Shaping a minibinder against an SCP domain-containing protein

The surface that the binder covers on this target, an SCP domain-containing protein from Planctomycetota, centres on the exposed edge of a β-strand. On one side lies a loop bearing arginines, a leucine and a histidine, and on the other a helix presents an aspartate and a tryptophan. The binder is a 74-residue miniprotein. All structures and binding effects described here are computed, not measured.

The target sequence, which may be one domain of the protein: MIAKMAICAALLLAPVPQTGQKATAPKDPKKVETPNDTEKSKDVGKSKDVEESKRPDLLSIEVNIISYTNAERAKHGLPALQIDRGLMKSARGHAAWMARGRRLVHTNQPLAENIAMGQPHSSHAVRDWMSSAGHRANILSRAHQRIGVAAYRTPGGTIYWCQQFRQ

The starting binder: MTREEMEALLRRMVRRARENGSAKMPIPSDVDPVEIKRLFDELKASGKLPEAKDVNLFITAKSDGSFILKFLKQ

The predicted pose of the binder on its target:
Amino acid sequence: MIAKMAICAALLLAPVPQTGQKATAPKDPKKVETPNDTEKSKDVGKSKDVEESKRPDLLSIEVNIISYTNAERAKHGLPALQIDRGLMKSARGHAAWMARGRRLVHTNQPLAENIAMGQPHSSHAVRDWMSSAGHRANILSRAHQRIGVAAYRTPGGTIYWCQQFRQ
Amino acid sequence: MTREEMEALLRRMVRRARENGSAKMPIPSDVDPVEIKRLFDELKASGKLPEAKDVNLFITAKSDGSFILKFLKQ
Repeated sequence: MIAKMAICAALLLAPVPQTGQKATAPKDPKKVETPNDTEKSKDVGKSKDVEESKRPDLLSIEVNIISYTNAERAKHGLPALQIDRGLMKSARGHAAWMARGRRLVHTNQPLAENIAMGQPHSSHAVRDWMSSAGHRANILSRAHQRIGVAAYRTPGGTIYWCQQFRQ
Repeated sequence: MTREEMEALLRRMVRRARENGSAKMPIPSDVDPVEIKRLFDELKASGKLPEAKDVNLFITAKSDGSFILKFLKQ
């Protein structure tokens, strides 16, 4: 495994590397970190198709976004979206870029994308997307087969969320 | 929109969220979502909007480049 995948830890050169949980980040405005999604009681709404133990290359918060997304699809009789490594890299790059720059801007890539900022947990982000017709259409589209996701927190505590879809 | 106008909007929406459990609105066209989120968080932390203590502001971006503001009472 992945001393070199500590590239995610390079994204966590923000000063919360040893805890990764609710610890307060330093207030360096250029540092961002992957957030800890510690709301265990919310796992009930997750899809079982994505197991953390089976995907060591994903962070817990990424697994949670995918699991909540696929749980919503399952409620509507849709097959689970498959994790796409290219979309994971794209979503990670984009969420980090949004958090570093403090901007909420869609990629210019020709893909379906949901973004958000401010939600404290992945379940909130997915719930908010499902409550918006255009965002819900992206999650529930029968044309989508693949997903990539990410989340990054600013030093001030704001989380930027991204999910990207394709066929 | 001026800072004062954004503060008035935030106070109104917080009041609605407290009354109804939540409130949603499209972002005004001349408002930056990051700026209004930052202002909201500043007003909460400073106590200048004490009724926002149990209200959260979430923002989602639509595909047409516009945004939705959601205020949720805890």

The binder's second strand pairs with the target's edge, with backbone hydrogen bonds from binder I59 to target M117 and from binder A61 to target I115. The binder's second helix and third strand supply flanking contacts. Each step makes one or more swaps in the running best, which at first is the starting binder.

The first step, K62R, is predicted to bind worse. Binder K62, at the end of the second strand, hydrogen-bonds to target H106 through its backbone, and with arginine there the binder has no reliable placement. Arginine keeps both the charge and the backbone, so this contact does not explain the loss.

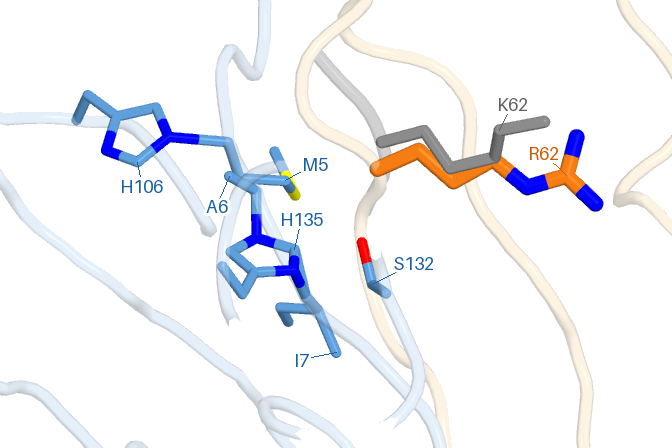
Binder swap K62R near target H106, S132 and H135, with the old side chain gray, the new one orange and target residues blue. Dashes in these pictures mark polar contacts in a single prediction; the text follows the consensus of the predictions, so the two can differ.

A61L is expected to reduce affinity. The binder's alanine nestles against target L104 and I115 while its backbone bonds to target I115 and H135. The leucine variant cannot be positioned with confidence, perhaps because a larger side chain holds the paired strands apart.

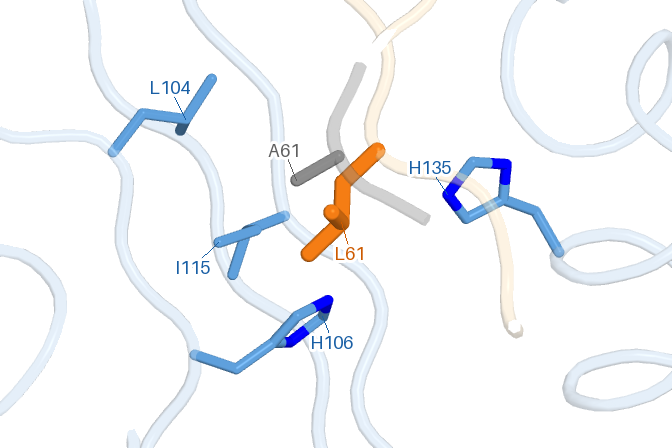
A61L, laid onto the earlier design's pose, with target L104, H106, I115 and H135.

With T60Q, the design is predicted to bind worse. Binder T60 rests against target A116 and W129 in the middle of the pairing, and the glutamine variant has no well-defined bound arrangement. Threonine is short and β-branched, which favors a strand and may suit this space better than a long, flexible side chain.

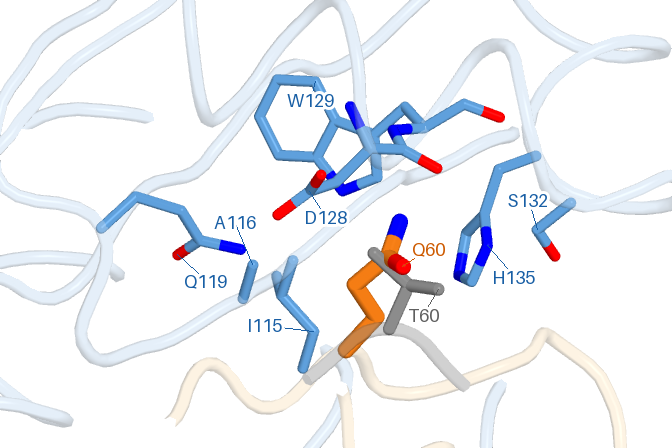
T60Q among target residues including A116, D128 and W129.

Swapping in a ring with L57F is expected to reduce affinity. Binder L57, earlier in the same strand, only grazes target G118, yet the swap leaves the docking uncertain. The ring may disturb the binder's own packing, though the contacts cannot show this. The starting binder remains the running best.

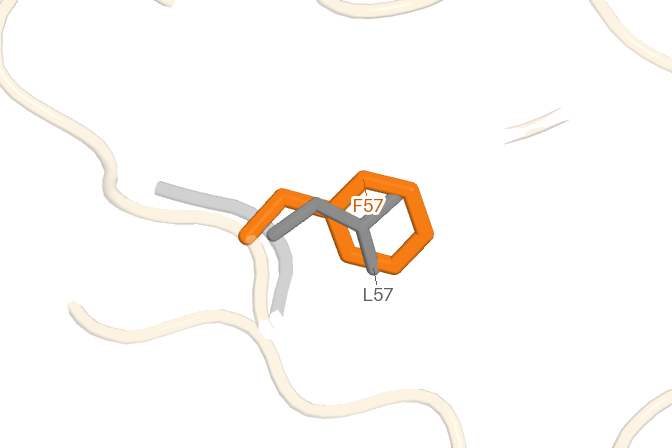
L57F, with no target residue close enough to be drawn.

F67H is predicted to bind far better. On the binder's third strand, phenylalanine lies against target L104. Histidine keeps that contact and adds a hydrogen bond to the L104 backbone, while the backbone of binder A61 gains one to target H106. The likely advantage is a ring that can both cover a nonpolar side chain and satisfy the polar backbone beside it. H67 is carried forward.

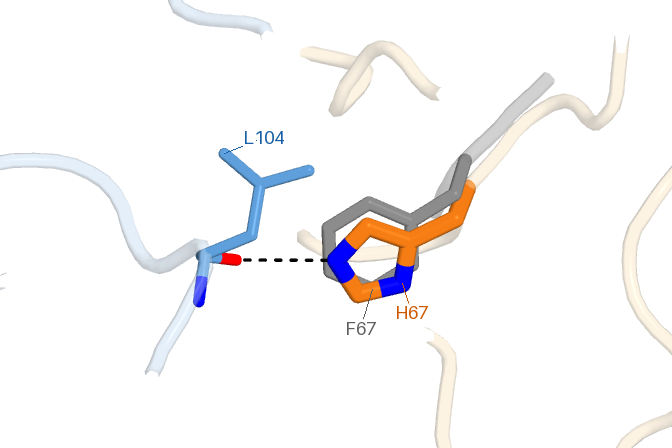
F67H beside target L104.

The next step, F58W, is expected to enhance affinity. In the running best, this second-strand phenylalanine touches target Q119 and D128. Tryptophan instead spreads across target G118, Q119 and P120 and reaches H124. Its broad, flat ring probably covers more of this loop, where glycine and proline offer good surfaces for an aromatic group. W58 joins the running best.

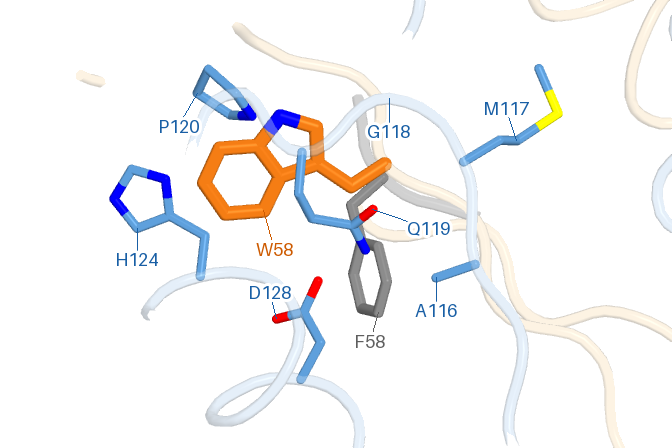
F58W with target G118, Q119, P120, H124 and D128.

T60Y is predicted to bind far worse. Threonine's fit against target A116 and W129 gives way to a complex with no dependable geometry. Since glutamine and tyrosine differ chemically but are both larger than threonine, limited room at binder position 60 is a reasonable inference.

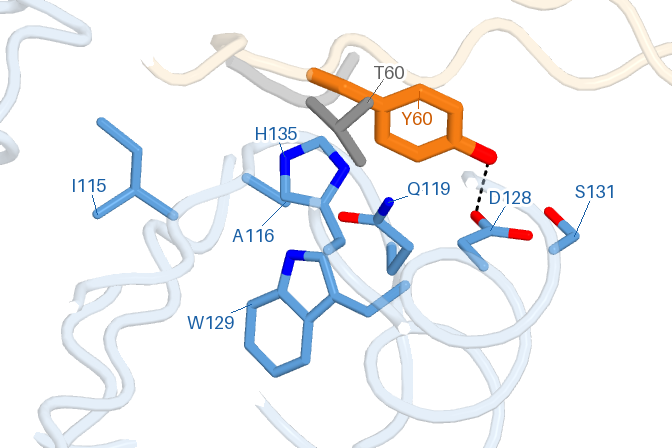
T60Y among target residues including A116, D128 and W129.

Together, W58F, A61F and S63D are expected to reduce affinity sharply. Beforehand, binder W58 covers the target loop around Q119, binder A61 fits against target L104 and I115, and binder S63, in a loop, brushes target H106. Afterward, no convincing placement emerges. Crowding at position 61 and loss of the tryptophan are both plausible causes, but this step cannot separate the three swaps.

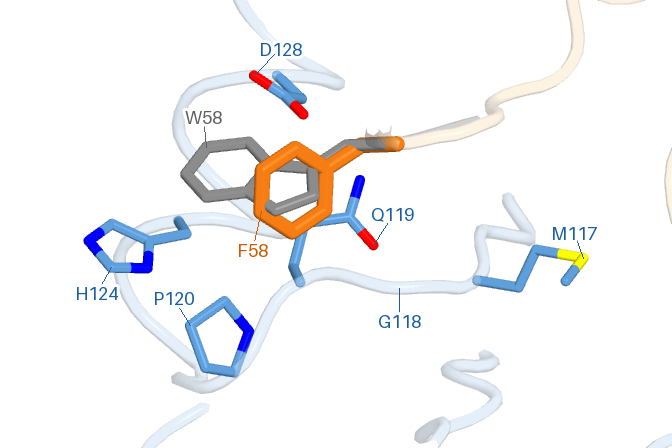
W58F, laid onto the earlier design's pose, with target G118, Q119, P120 and H124.

A variant carrying A61L, K62S and S63L is predicted to bind far worse. These swaps rewrite the end of the binder's second strand and the adjoining loop, a stretch whose backbone bonds to target H106, I115 and H135. The new contacts cannot be assigned reliably. A61L is unfavorable alone in the starting binder and probably contributes, though the other swaps may too.

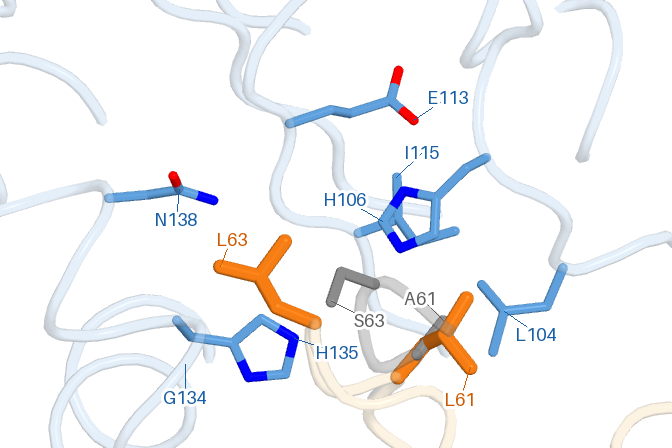
A61L and S63L near target L104, H106, I115 and H135.

Combining K24N, K62L and H67I is expected to reduce affinity greatly. In the running best, binder K24 on the first strand bonds to the backbone of target S131, the backbone of binder K62 to target H106, and binder H67 to the backbone of target L104. The variant's position on the target is unresolved. Isoleucine cannot make histidine's side-chain hydrogen bond, which may be part of the reason.

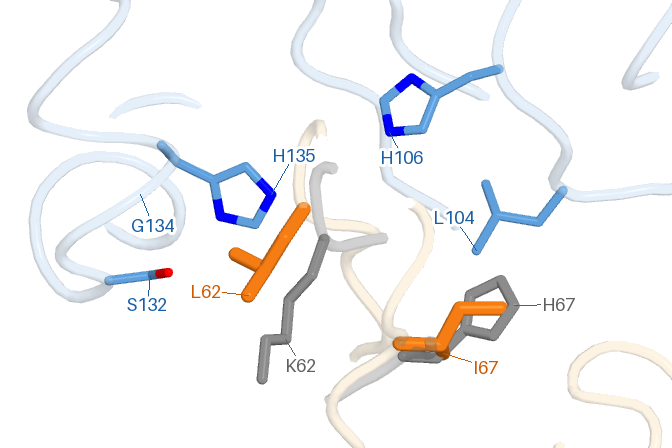
K62L and H67I with target L104, H106 and H135.

L72V is predicted to bind better. Neither leucine nor valine at this third-strand position makes lasting contact with the target, so the interface contacts do not explain the gain. An indirect effect on the binder's sheet is possible, as valine favors strands. V72 is kept alongside W58 and H67.

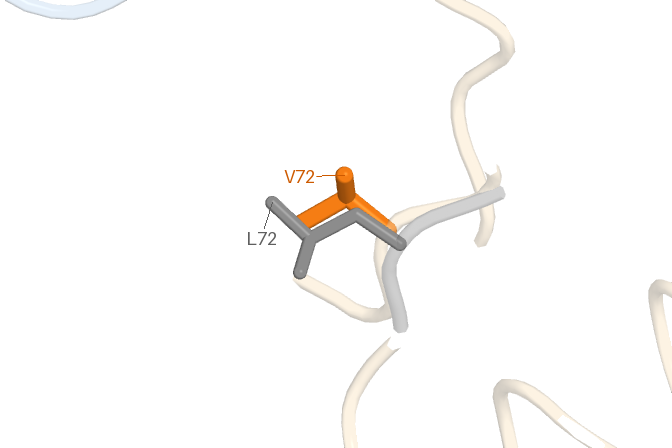
L72V, with no target residue near enough to appear.

The step K37Y, R38E and K70R is expected to enhance affinity. On the binder's second helix, K37 touches target M117, whereas tyrosine also reaches target G118 and T158. Binder R38 places a positive charge near target R102, and glutamate turns that likely repulsion into a salt bridge. On the third strand, binder R70 preserves the salt bridge that lysine makes with target D128. Wider packing and complementary charge both make chemical sense, but no swap is tested alone. All three enter the running best.

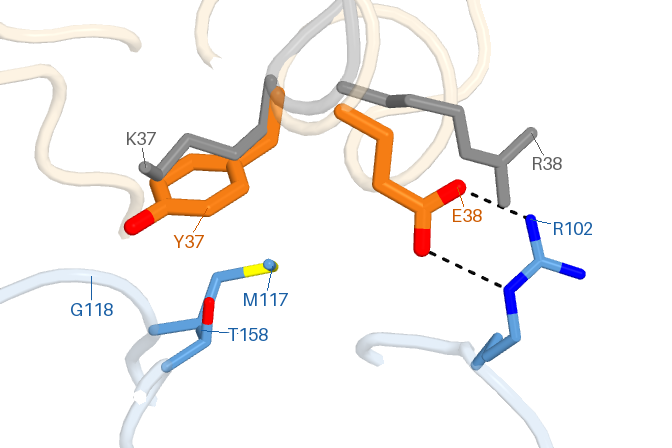
K37Y and R38E with target R102, M117, G118 and T158.

M6K leaves predicted binding about the same. This position in the binder's first helix does not engage the target consistently with either side chain, which fits the outcome. The swap is not kept.

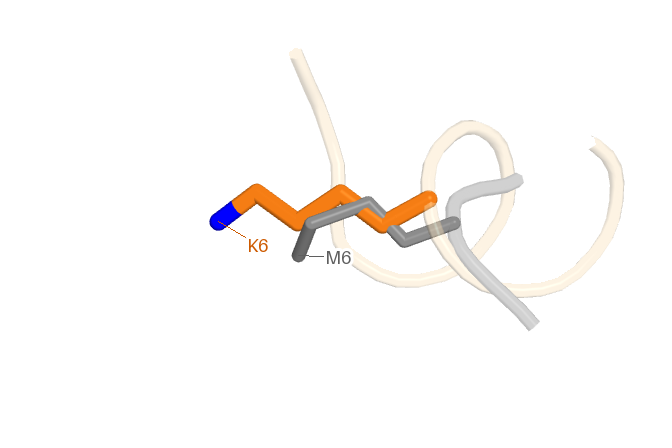
M6K, with no target residue within drawing range.

With F40L, expected affinity is essentially unchanged. Although binder position 40 shares a helix with Y37 and E38, neither phenylalanine nor leucine there holds a contact with the target. The running best retains F40.

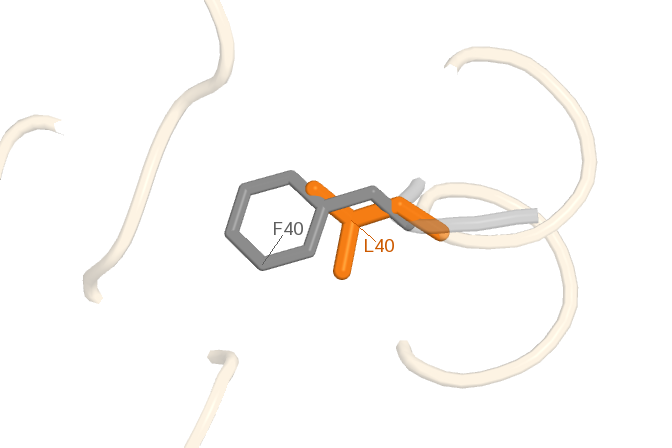
F40L, with no target residue close enough to be shown.

H67V is predicted to bind far worse. Valine loses both the packing against target L104 and the hydrogen bond to its backbone, and new contacts between binder K62 and target H135 evidently do not compensate. Phenylalanine offers only packing and valine offers neither interaction, which suggests that histidine's advantage comes from combining reach with polarity.

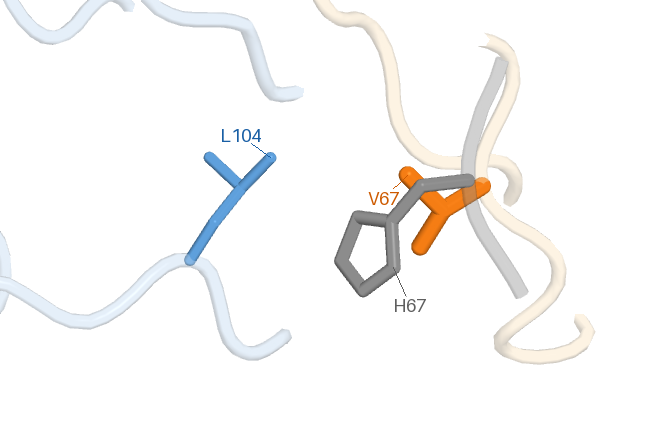
H67V beside target L104.

D41S, W58T and R70Y together are predicted to bind about as well as the running best. Serine drops the glancing contact of binder D41, on the second helix, with target T158. Binder T58 still touches target G118 and Q119 but trades P120 and H124 for a hydrogen bond to target D128. Binder Y70 replaces the salt bridge to D128 with packing and a hydrogen bond to that residue's backbone. Gains and losses may roughly cancel, and the swaps are not carried forward.

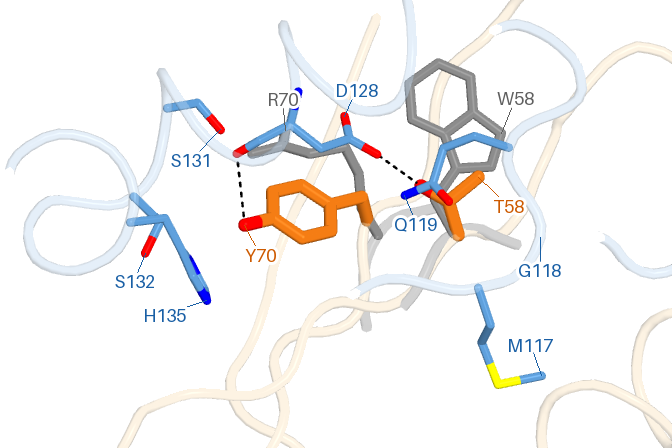
W58T and R70Y with target G118, Q119 and D128.

The overall best design carries K37Y, R38E, F58W, F67H, K70R and L72V. It is predicted to bind far better than the starting binder, and its interface is modelled with confidence.

Its sequence: MTREEMEALLRRMVRRARENGSAKMPIPSDVDPVEIYELFDELKASGKLPEAKDVNLWITAKSDGSHILRFVKQ

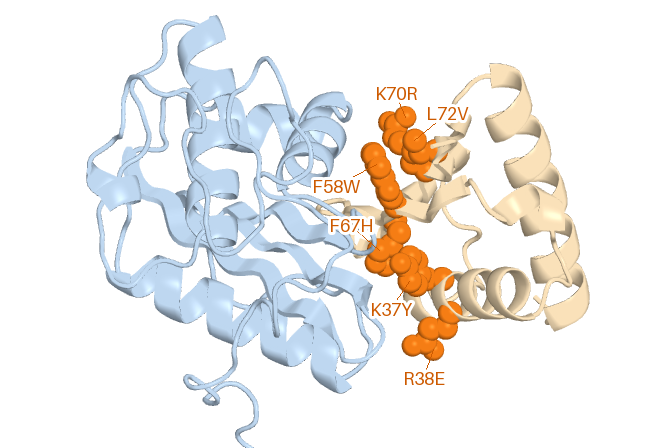
The whole final complex, with the target pale blue, the binder pale orange and side chains that differ from the start as orange spheres.

Against this target, the predictions favor a binder strand that pairs with target I115 and M117 through binder A61 and I59. Compact side chains suit its centre, with threonine at binder position 60 and alanine at 61. Beside that strand, they favor histidine at binder position 67, which meets both the side chain and the backbone of target L104. At binder position 58, tryptophan is preferred to phenylalanine over the target's G118 to P120 loop, although a threonine bonding to target D128 does about as well in one combination.

Around this core, the predictions favor, as a group, an aromatic residue at binder position 37 against target M117, an acid at 38 facing target R102 and arginine at 70 facing target D128. They also favor valine at binder position 72, for reasons the contacts leave open. They argue against larger side chains at binder positions 60 and 61, a purely nonpolar one at 67, and even the seemingly mild swaps L57F and K62R.